Biochemist: The target is a minimal CRISPR polymerase domain-containing protein from the Terrabacteria group, possibly just one domain of it.

Target sequence: MKKMYAFFDGDNIGSTIEILLTEGQIEKASNLSKNIQIALTEIEGFLKSKKGIEIIILGGDDILISYSSLEKEEALLEDVKSRFLKRTGNTMSCGVSENLSEAIWNLHLAKLYGKNMIKGIK

Starting antibody Fv: VH: EVQLVESGGGLVQPGGSLRLSCAASGFTFKKSEMHWVRQAPGKGLEWVAYIVPEVNATSYADSVKGRFTISADTSKNTAYLQMNSLRAEDTAVYYCARIDVDPDIDNGLTLDYWGQGTLVTVSS VL: DIQMTQSPSSLSASVGDRVTITCRASQSIYFFLAWYQQKPGKAPKLLIYSASKLQSGVPSRFSGSRSGTDFTLTISSLQPEDFATYYCQQNKKLDGLTFGQGTKVEIK

Structure prediction before any mutation:
Amino acid sequence: MKKMYAFFDGDNIGSTIEILLTEGQIEKASNLSKNIQIALTEIEGFLKSKKGIEIIILGGDDILISYSSLEKEEALLEDVKSRFLKRTGNTMSCGVSENLSEAIWNLHLAKLYGKNMIKGIK
Amino acid sequence: EVQLVESGGGLVQPGGSLRLSCAASGFTFKKSEMHWVRQAPGKGLEWVAYIVPEVNATSYADSVKGRFTISADTSKNTAYLQMNSLRAEDTAVYYCARIDVDPDIDNGLTLDYWGQGTLVTVSS
Amino acid sequence: DIQMTQSPSSLSASVGDRVTITCRASQSIYFFLAWYQQKPGKAPKLLIYSASKLQSGVPSRFSGSRSGTDFTLTISSLQPEDFATYYCQQNKKLDGLTFGQGTKVEIK
């Protein structure tokens, strides 16, 4: 059984907050920050309901999980992205690999290819 | 054997231009991320720019945006740094370095190999 | 940008001493931190990646650890060849790598 890694990162979170603060929209920036925490809490519950998923990072706008096998891998990973989008209005990018460094690289590629996508699913 | 060889450094007047080269060998250049990092005399390391040759994606430090351009020629396994509108504060040793993205090697996407550097001196 | 604050800026120690260098990130970078050694006139050399993992060929007297946003490089028994400047570097954000200011280690 080969261990897989999936690394998610919120798209444009930092720039969205920076713009809101620059425009004096402090309450909207605070609400986005709160909604991110709500999204991560909901995603944590979703992932913990699945057998065989280990949560390695869950904080800020980042999620790193590992797993050995998943039925409907892509659908589960897209569900994580959808839950984040629903709460925050921002998309996530994701990188996947059996090698942690390559998963992080695939996340970097997802960002470079236009964000809001998963790289590394076979 | 991985090798990175910088060239093109020298003495230049403020407002002038130089083009640095980083000739690479011993790895798959197109499947890498190439960086320039500089070090002013007696100072620390400052990241300058990167390029991902496969997709021609680039990024720059704020201190050099609009003045420096990073590029790559995959047929020559070479990265370039075009430096325009040079200032005294650009005086530094310029290193090229790579991020190894080989899935069989886990170095945490770090700058695991560096060239020996090329000196750029901008004097008034 | 993620700022890396490194301390001390310099230190003096004797051969055999335990040396500790710290680095603090301005925000969470999890374990995405590297340590580099640079000797005078030479390019930097990777020592530690992912906060605590030893690069191939690096002596086991070097180690790294993390507590939240605080990172530590430790040399358990300083050797004469360890006279160098040490830098931390975050790579959580590959689009905007940042280095600490450096720590010069001098042999008494």

Structural biologist: Every structure and binding outcome here is computed rather than measured.

Biochemist: Numbering each chain sequentially, with H: for heavy, L: for light and no prefix for the target, what does H:D106E/L:Y30F/L:K92R do?

Structural biologist: The modelled interaction gets much weaker. In the starting design, H:D106 in CDR-H3 hydrogen-bonds to S101. L:Y30 in CDR-L1 packs against I57 and D62 and hydrogen-bonds to D62 and the G59 backbone, while L:K92 in CDR-L3 forms a salt bridge with D62. Phenylalanine lacks the hydroxyl, and glutamate and arginine keep their charges but change their reach. Any of these could matter, and the variant has no reliable pose to inspect.

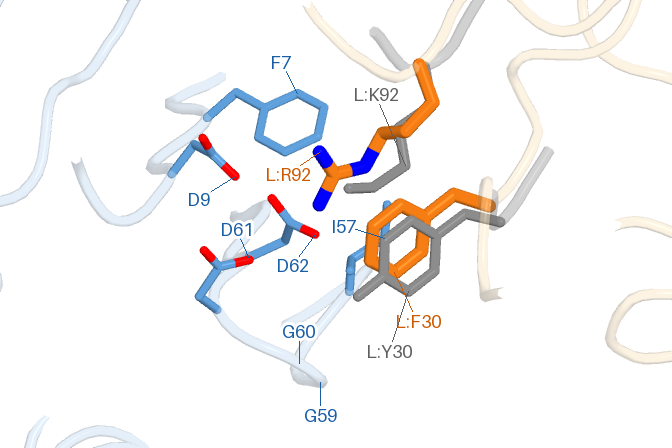
L:Y30F/L:K92R laid onto the earlier pose near I57, G59 and D62, with old side chains gray, new ones orange and target residues blue. Dashes in these pictures mark polar contacts in a single prediction; the description keeps to bonds found in a majority of the models.

Biochemist: What about H:V101Y/H:L109M/L:F32I?

Structural biologist: It ranks far lower than the incumbent, still the starting design. In CDR-H3, H:V101 rests on W105, and H:L109 lies against S101, I104 and W105 along a target helix. L:F32 in CDR-L1 covers F7, I57 and I104. The replacements remain largely hydrophobic, which suggests that shape matters here too, although the new placement is uncertain.

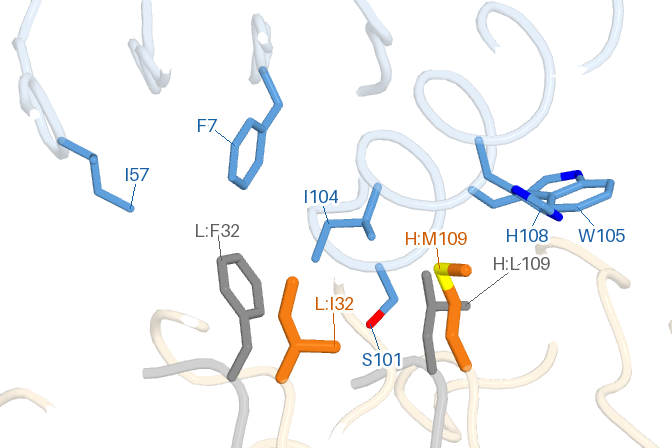
H:L109M/L:F32I with F7, I57, S101, I104 and W105.

Biochemist: And H:V55A/H:G108S?

Structural biologist: The modelled interaction weakens. H:V55 in CDR-H2 packs against L112 and Y113, and alanine offers less surface to do that. H:G108 in CDR-H3 hydrogen-bonds to S101 through its backbone, whose conformation serine might restrict. With both edits together and no dependable pose, I can't assign the loss.

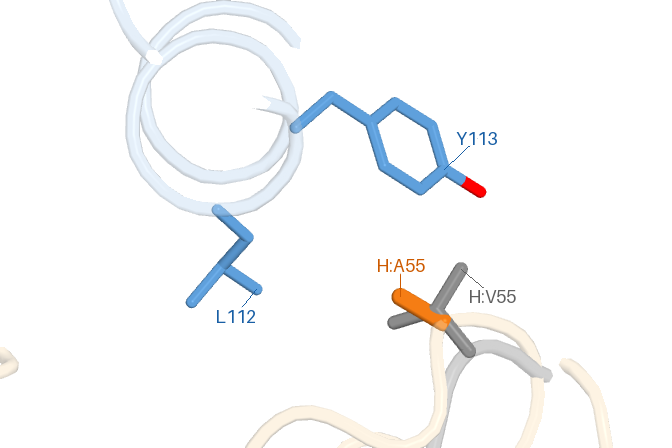
H:V55A beside L112 and Y113.

Biochemist: The next step is H:D106N alone.

Structural biologist: That ranks lower, and the model can't place it with confidence. Asparagine is about the size of aspartate and can still hydrogen-bond, but it is neutral and swaps an acceptor oxygen for a donor group. The bond to S101, or the loop shape supporting it, may depend on the carboxylate.

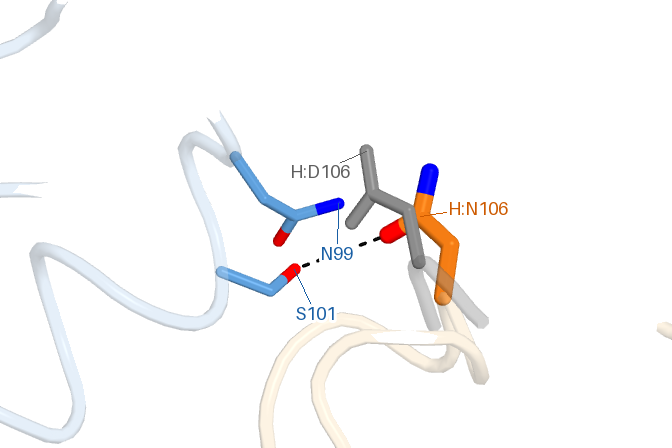
H:D106N near N99 and S101.

Biochemist: How does H:V52L/H:V101M/L:L94S fare?

Structural biologist: Far lower than the incumbent. H:V52 in CDR-H2 touches W105 and L112, H:V101 touches W105, and L:L94 in CDR-L3 leans on H108. Longer side chains could crowd the tryptophan, while serine gives up nonpolar surface against the histidine. Both are guesses, since no convincing pose emerges.

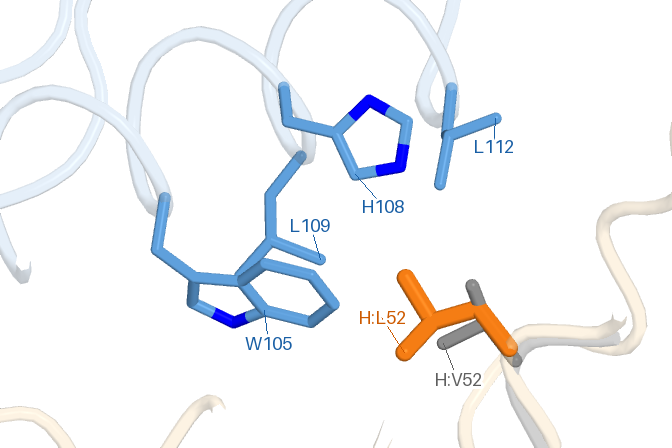
H:V52L laid onto the earlier pose beside the target's W105, H108, L109 and L112.

Biochemist: What happens with L:K93D?

Structural biologist: The modelled interaction gets stronger, and this becomes the incumbent. Neither lysine nor aspartate at this CDR-L3 position makes a lasting contact with the target, so the contacts don't explain it. Reversing the charge might influence the loop carrying L:K92 and L:L94.

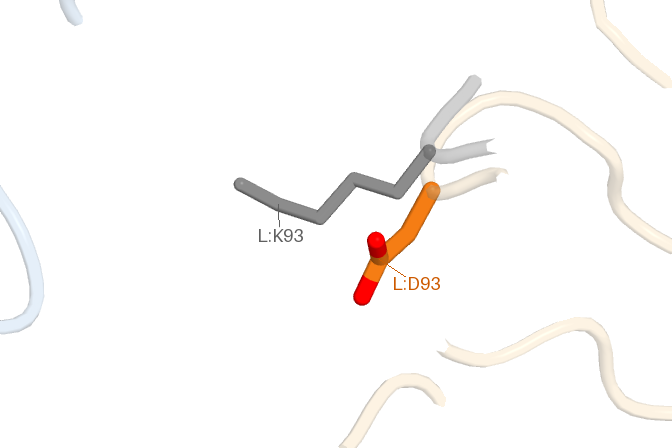
L:K93D, with no target residue close enough to be drawn.

Biochemist: On that background, H:E33T/L:G96H?

Structural biologist: It ranks higher, and both edits carry forward. H:E33 in CDR-H1 packs against W105 and hydrogen-bonds to H108. The shorter threonine keeps the packing and loses the bond, but H:Y50 now hydrogen-bonds to H108. Removing a charge beside the tryptophan while the histidine finds another partner may help. L:96 in CDR-L3 has no steady target contact before or after, though it could contribute indirectly.

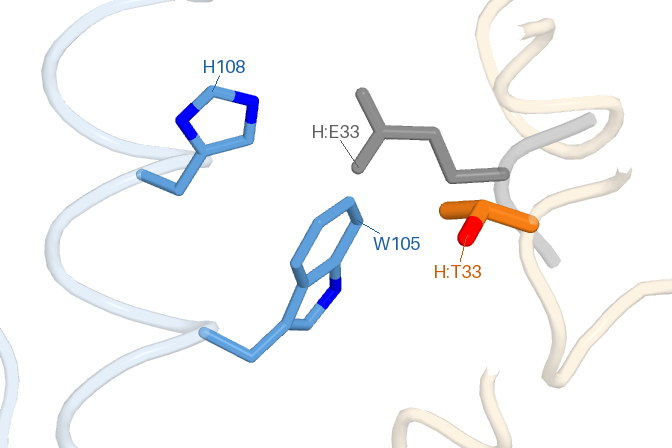
H:E33T beside W105 and H108.

Biochemist: Then comes L:K92N.

Structural biologist: The modelled interaction becomes much weaker, with no trustworthy pose. Asparagine is shorter and uncharged, so it cannot keep the salt bridge to D62. As a lone edit, this is good evidence that the lysine matters. Arginine keeps the charge, but its earlier appearance alongside other edits leaves open whether it could substitute.

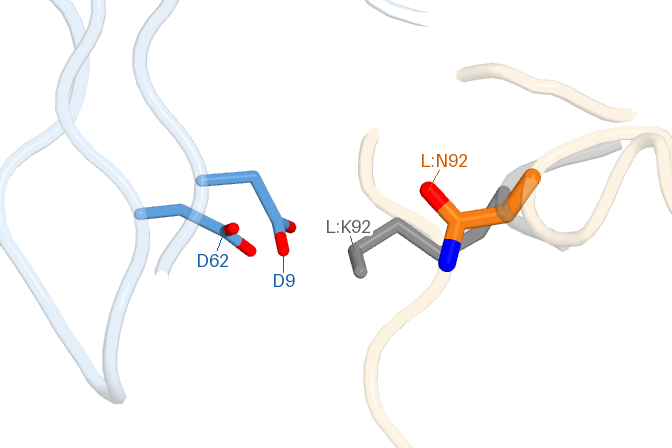
L:K92N near D9 and D62.

Biochemist: What of H:V101I/H:N107A/L:K92Y?

Structural biologist: This one ranks far lower. Tyrosine also removes the charge facing D62, which could be enough, judging by the previous step. Isoleucine adds bulk where H:V101 meets W105, and alanine removes the amide of H:N107, a CDR-H3 residue that only grazes S101. The pose is too uncertain to judge those separately.

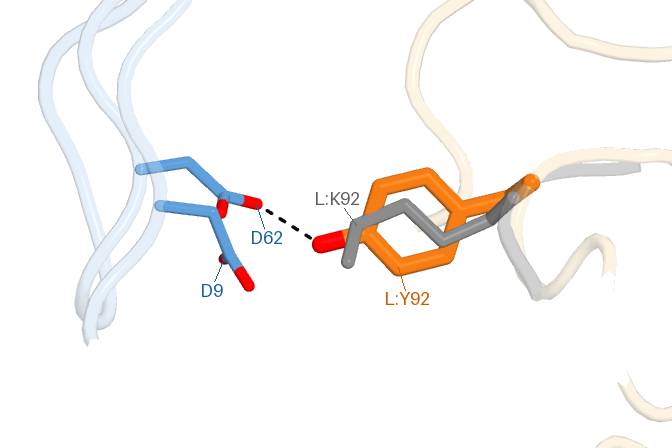
L:K92Y near D9 and D62.

Biochemist: And H:V55I by itself?

Structural biologist: The rank is essentially unchanged, so the incumbent keeps valine. In the incumbent, H:V55 packs against Y113, whereas isoleucine reaches both L112 and Y113. The position seems to accommodate a larger hydrophobic side chain, but the added contact brings no clear predicted gain.

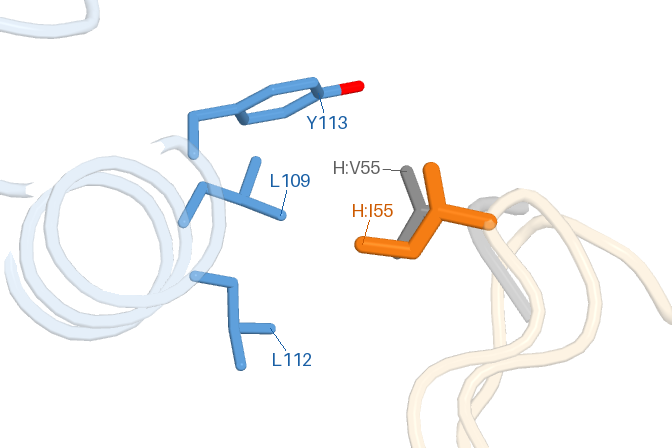
H:V55I beside the target's L109, L112 and Y113.

Biochemist: Where does H:T33A/H:I105S land?

Structural biologist: It ranks lower, and the antibody adopts a different pose. H:T33 sits against W105, whereas the alanine ends up against L112. In CDR-H3, H:I105 brushes N99, and its serine replacement brushes W105. Trimming these branched side chains may remove support for the earlier orientation, but either edit could be responsible.

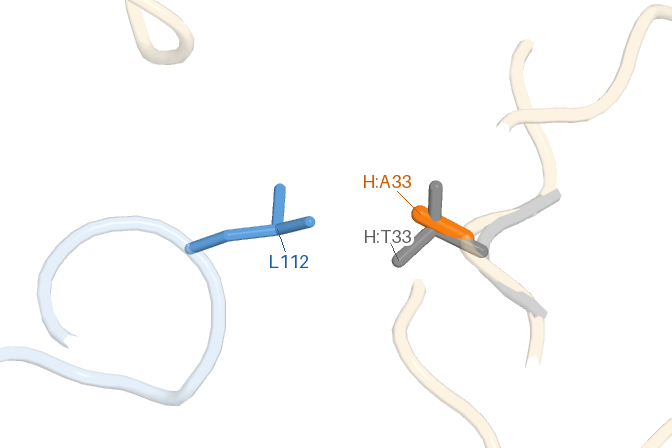
H:T33A near L112, with the old binder laid onto the new pose.

Biochemist: What does H:K30S/H:V55I/H:A57Y give?

Structural biologist: A stronger modelled interaction and a new incumbent. H:30 in CDR-H1 makes no persistent target contact as lysine or serine. H:I55 packs against L112 where valine met Y113, and H:Y57 in CDR-H2 keeps alanine's contact with L112 using a much larger side chain. Elsewhere, H:D106 gains a hydrogen bond to the S101 backbone, and H:N107 bonds to S101 through both backbone and side chain.

Fuller coverage of L112 may help seat CDR-H3 farther along the helix. Since H:V55I alone makes little difference, the gain probably needs at least one of the other edits.

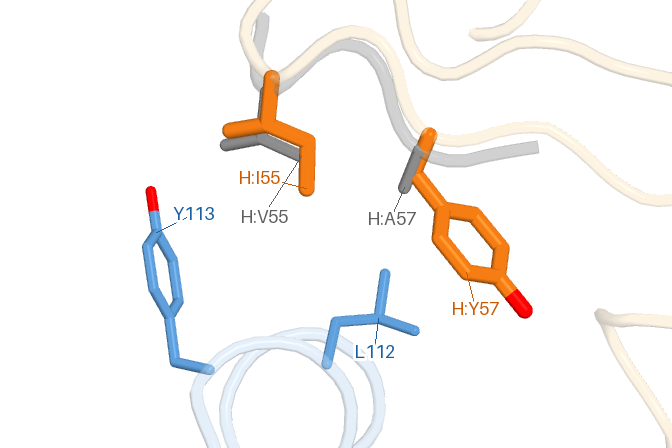
H:V55I/H:A57Y beside L112 and Y113.

Biochemist: Next, H:D102P/H:N107L/L:Y30F?

Structural biologist: The modelled interaction gets much weaker. H:D102 in CDR-H3 sits near the like-charged E102, so removing its charge could help, but proline also constrains the backbone. Leucine cannot make the side-chain bond from H:N107 to S101, and phenylalanine lacks the hydroxyl that L:Y30 offers to G59 and D62. Those costs may outweigh any relief, though there is no credible pose to check.

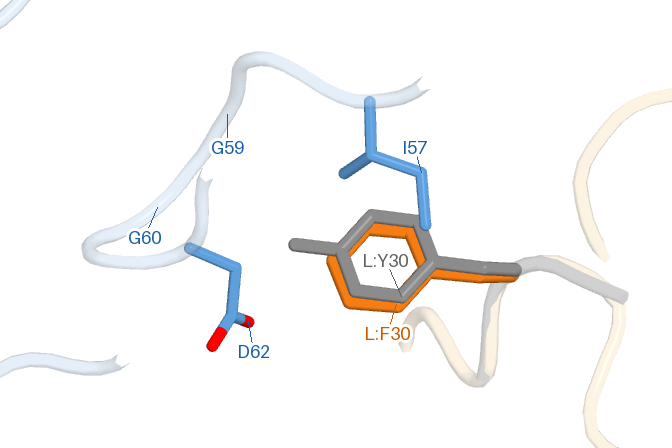
L:Y30F laid onto the earlier pose near I57, G59, G60 and D62.

Biochemist: How about H:V101P/H:L109P?

Structural biologist: It ranks far lower, without a settled pose. Both original residues pack against W105, and H:L109 also meets S101 and I104. Proline cannot match leucine's reach, and at either position it removes a backbone donor and restricts the loop. That could distort the stretch of CDR-H3 that bonds to N99 and S101.

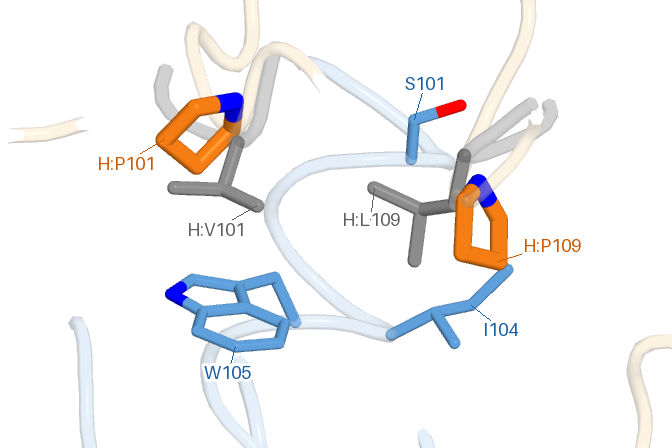
H:V101P/H:L109P laid onto the earlier pose beside S101, I104 and W105.

Biochemist: And H:V52Y?

Structural biologist: It ranks about level with the incumbent, so valine stays. H:V52 packs against W105, and tyrosine keeps that contact while also reaching the target's L109. There appears to be room for a ring, which makes simple crowding by H:V52L a less likely explanation for the earlier loss.

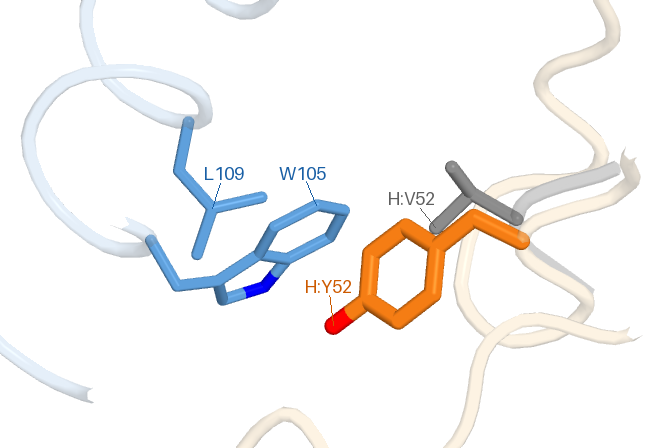
H:V52Y beside the target's W105 and L109.

Biochemist: Which design comes out best overall?

Structural biologist: The one carrying H:K30S/H:E33T/H:V55I/H:A57Y/L:K93D/L:G96H. It ranks far higher than the start, although its predicted interface is only moderately confident.

Final sequence: VH: EVQLVESGGGLVQPGGSLRLSCAASGFTFSKSTMHWVRQAPGKGLEWVAYIVPEINYTSYADSVKGRFTISADTSKNTAYLQMNSLRAEDTAVYYCARIDVDPDIDNGLTLDYWGQGTLVTVSS VL: DIQMTQSPSSLSASVGDRVTITCRASQSIYFFLAWYQQKPGKAPKLLIYSASKLQSGVPSRFSGSRSGTDFTLTISSLQPEDFATYYCQQNKDLDHLTFGQGTKVEIK

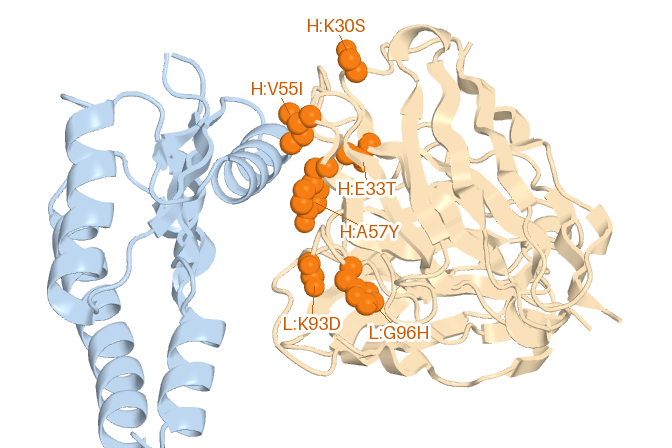
The final complex, with the target pale blue, the binder pale orange and side chains that differ from the start as orange spheres.

Biochemist: So what does this target want from a binder?

Structural biologist: The predictions favor nonpolar coverage of its helix, with polar partners at specific points. H:T33, H:V52, H:V101, H:L109 and L:L94 surround W105, while H:I55 and H:Y57 cover L112. H108 takes hydrogen bonds from H:Y50 and L:D95. At the start of the helix, S101 pairs with aspartate at H:106, asparagine at H:107 and the H:G108 backbone, and the H:P103 backbone bonds to N99.

On the neighboring strands, the favored design keeps aromatics, with L:F31 against I57, L64 and the helical L100, and L:F32 against F7 and the helical I104. D62 is met by the lysine at L:92 and the tyrosine hydroxyl of L:Y30.

The clearest things to avoid are the neutral replacements L:K92N and H:D106N, each of which weakens the modelled interaction alone. Removing the L:Y30 hydroxyl, reshaping H:V101 or H:L109, and adding prolines to CDR-H3 also look risky, though that evidence comes only from combined edits. The predictions tolerate larger side chains at H:52 and H:55, but extra contact there does not by itself raise the rank.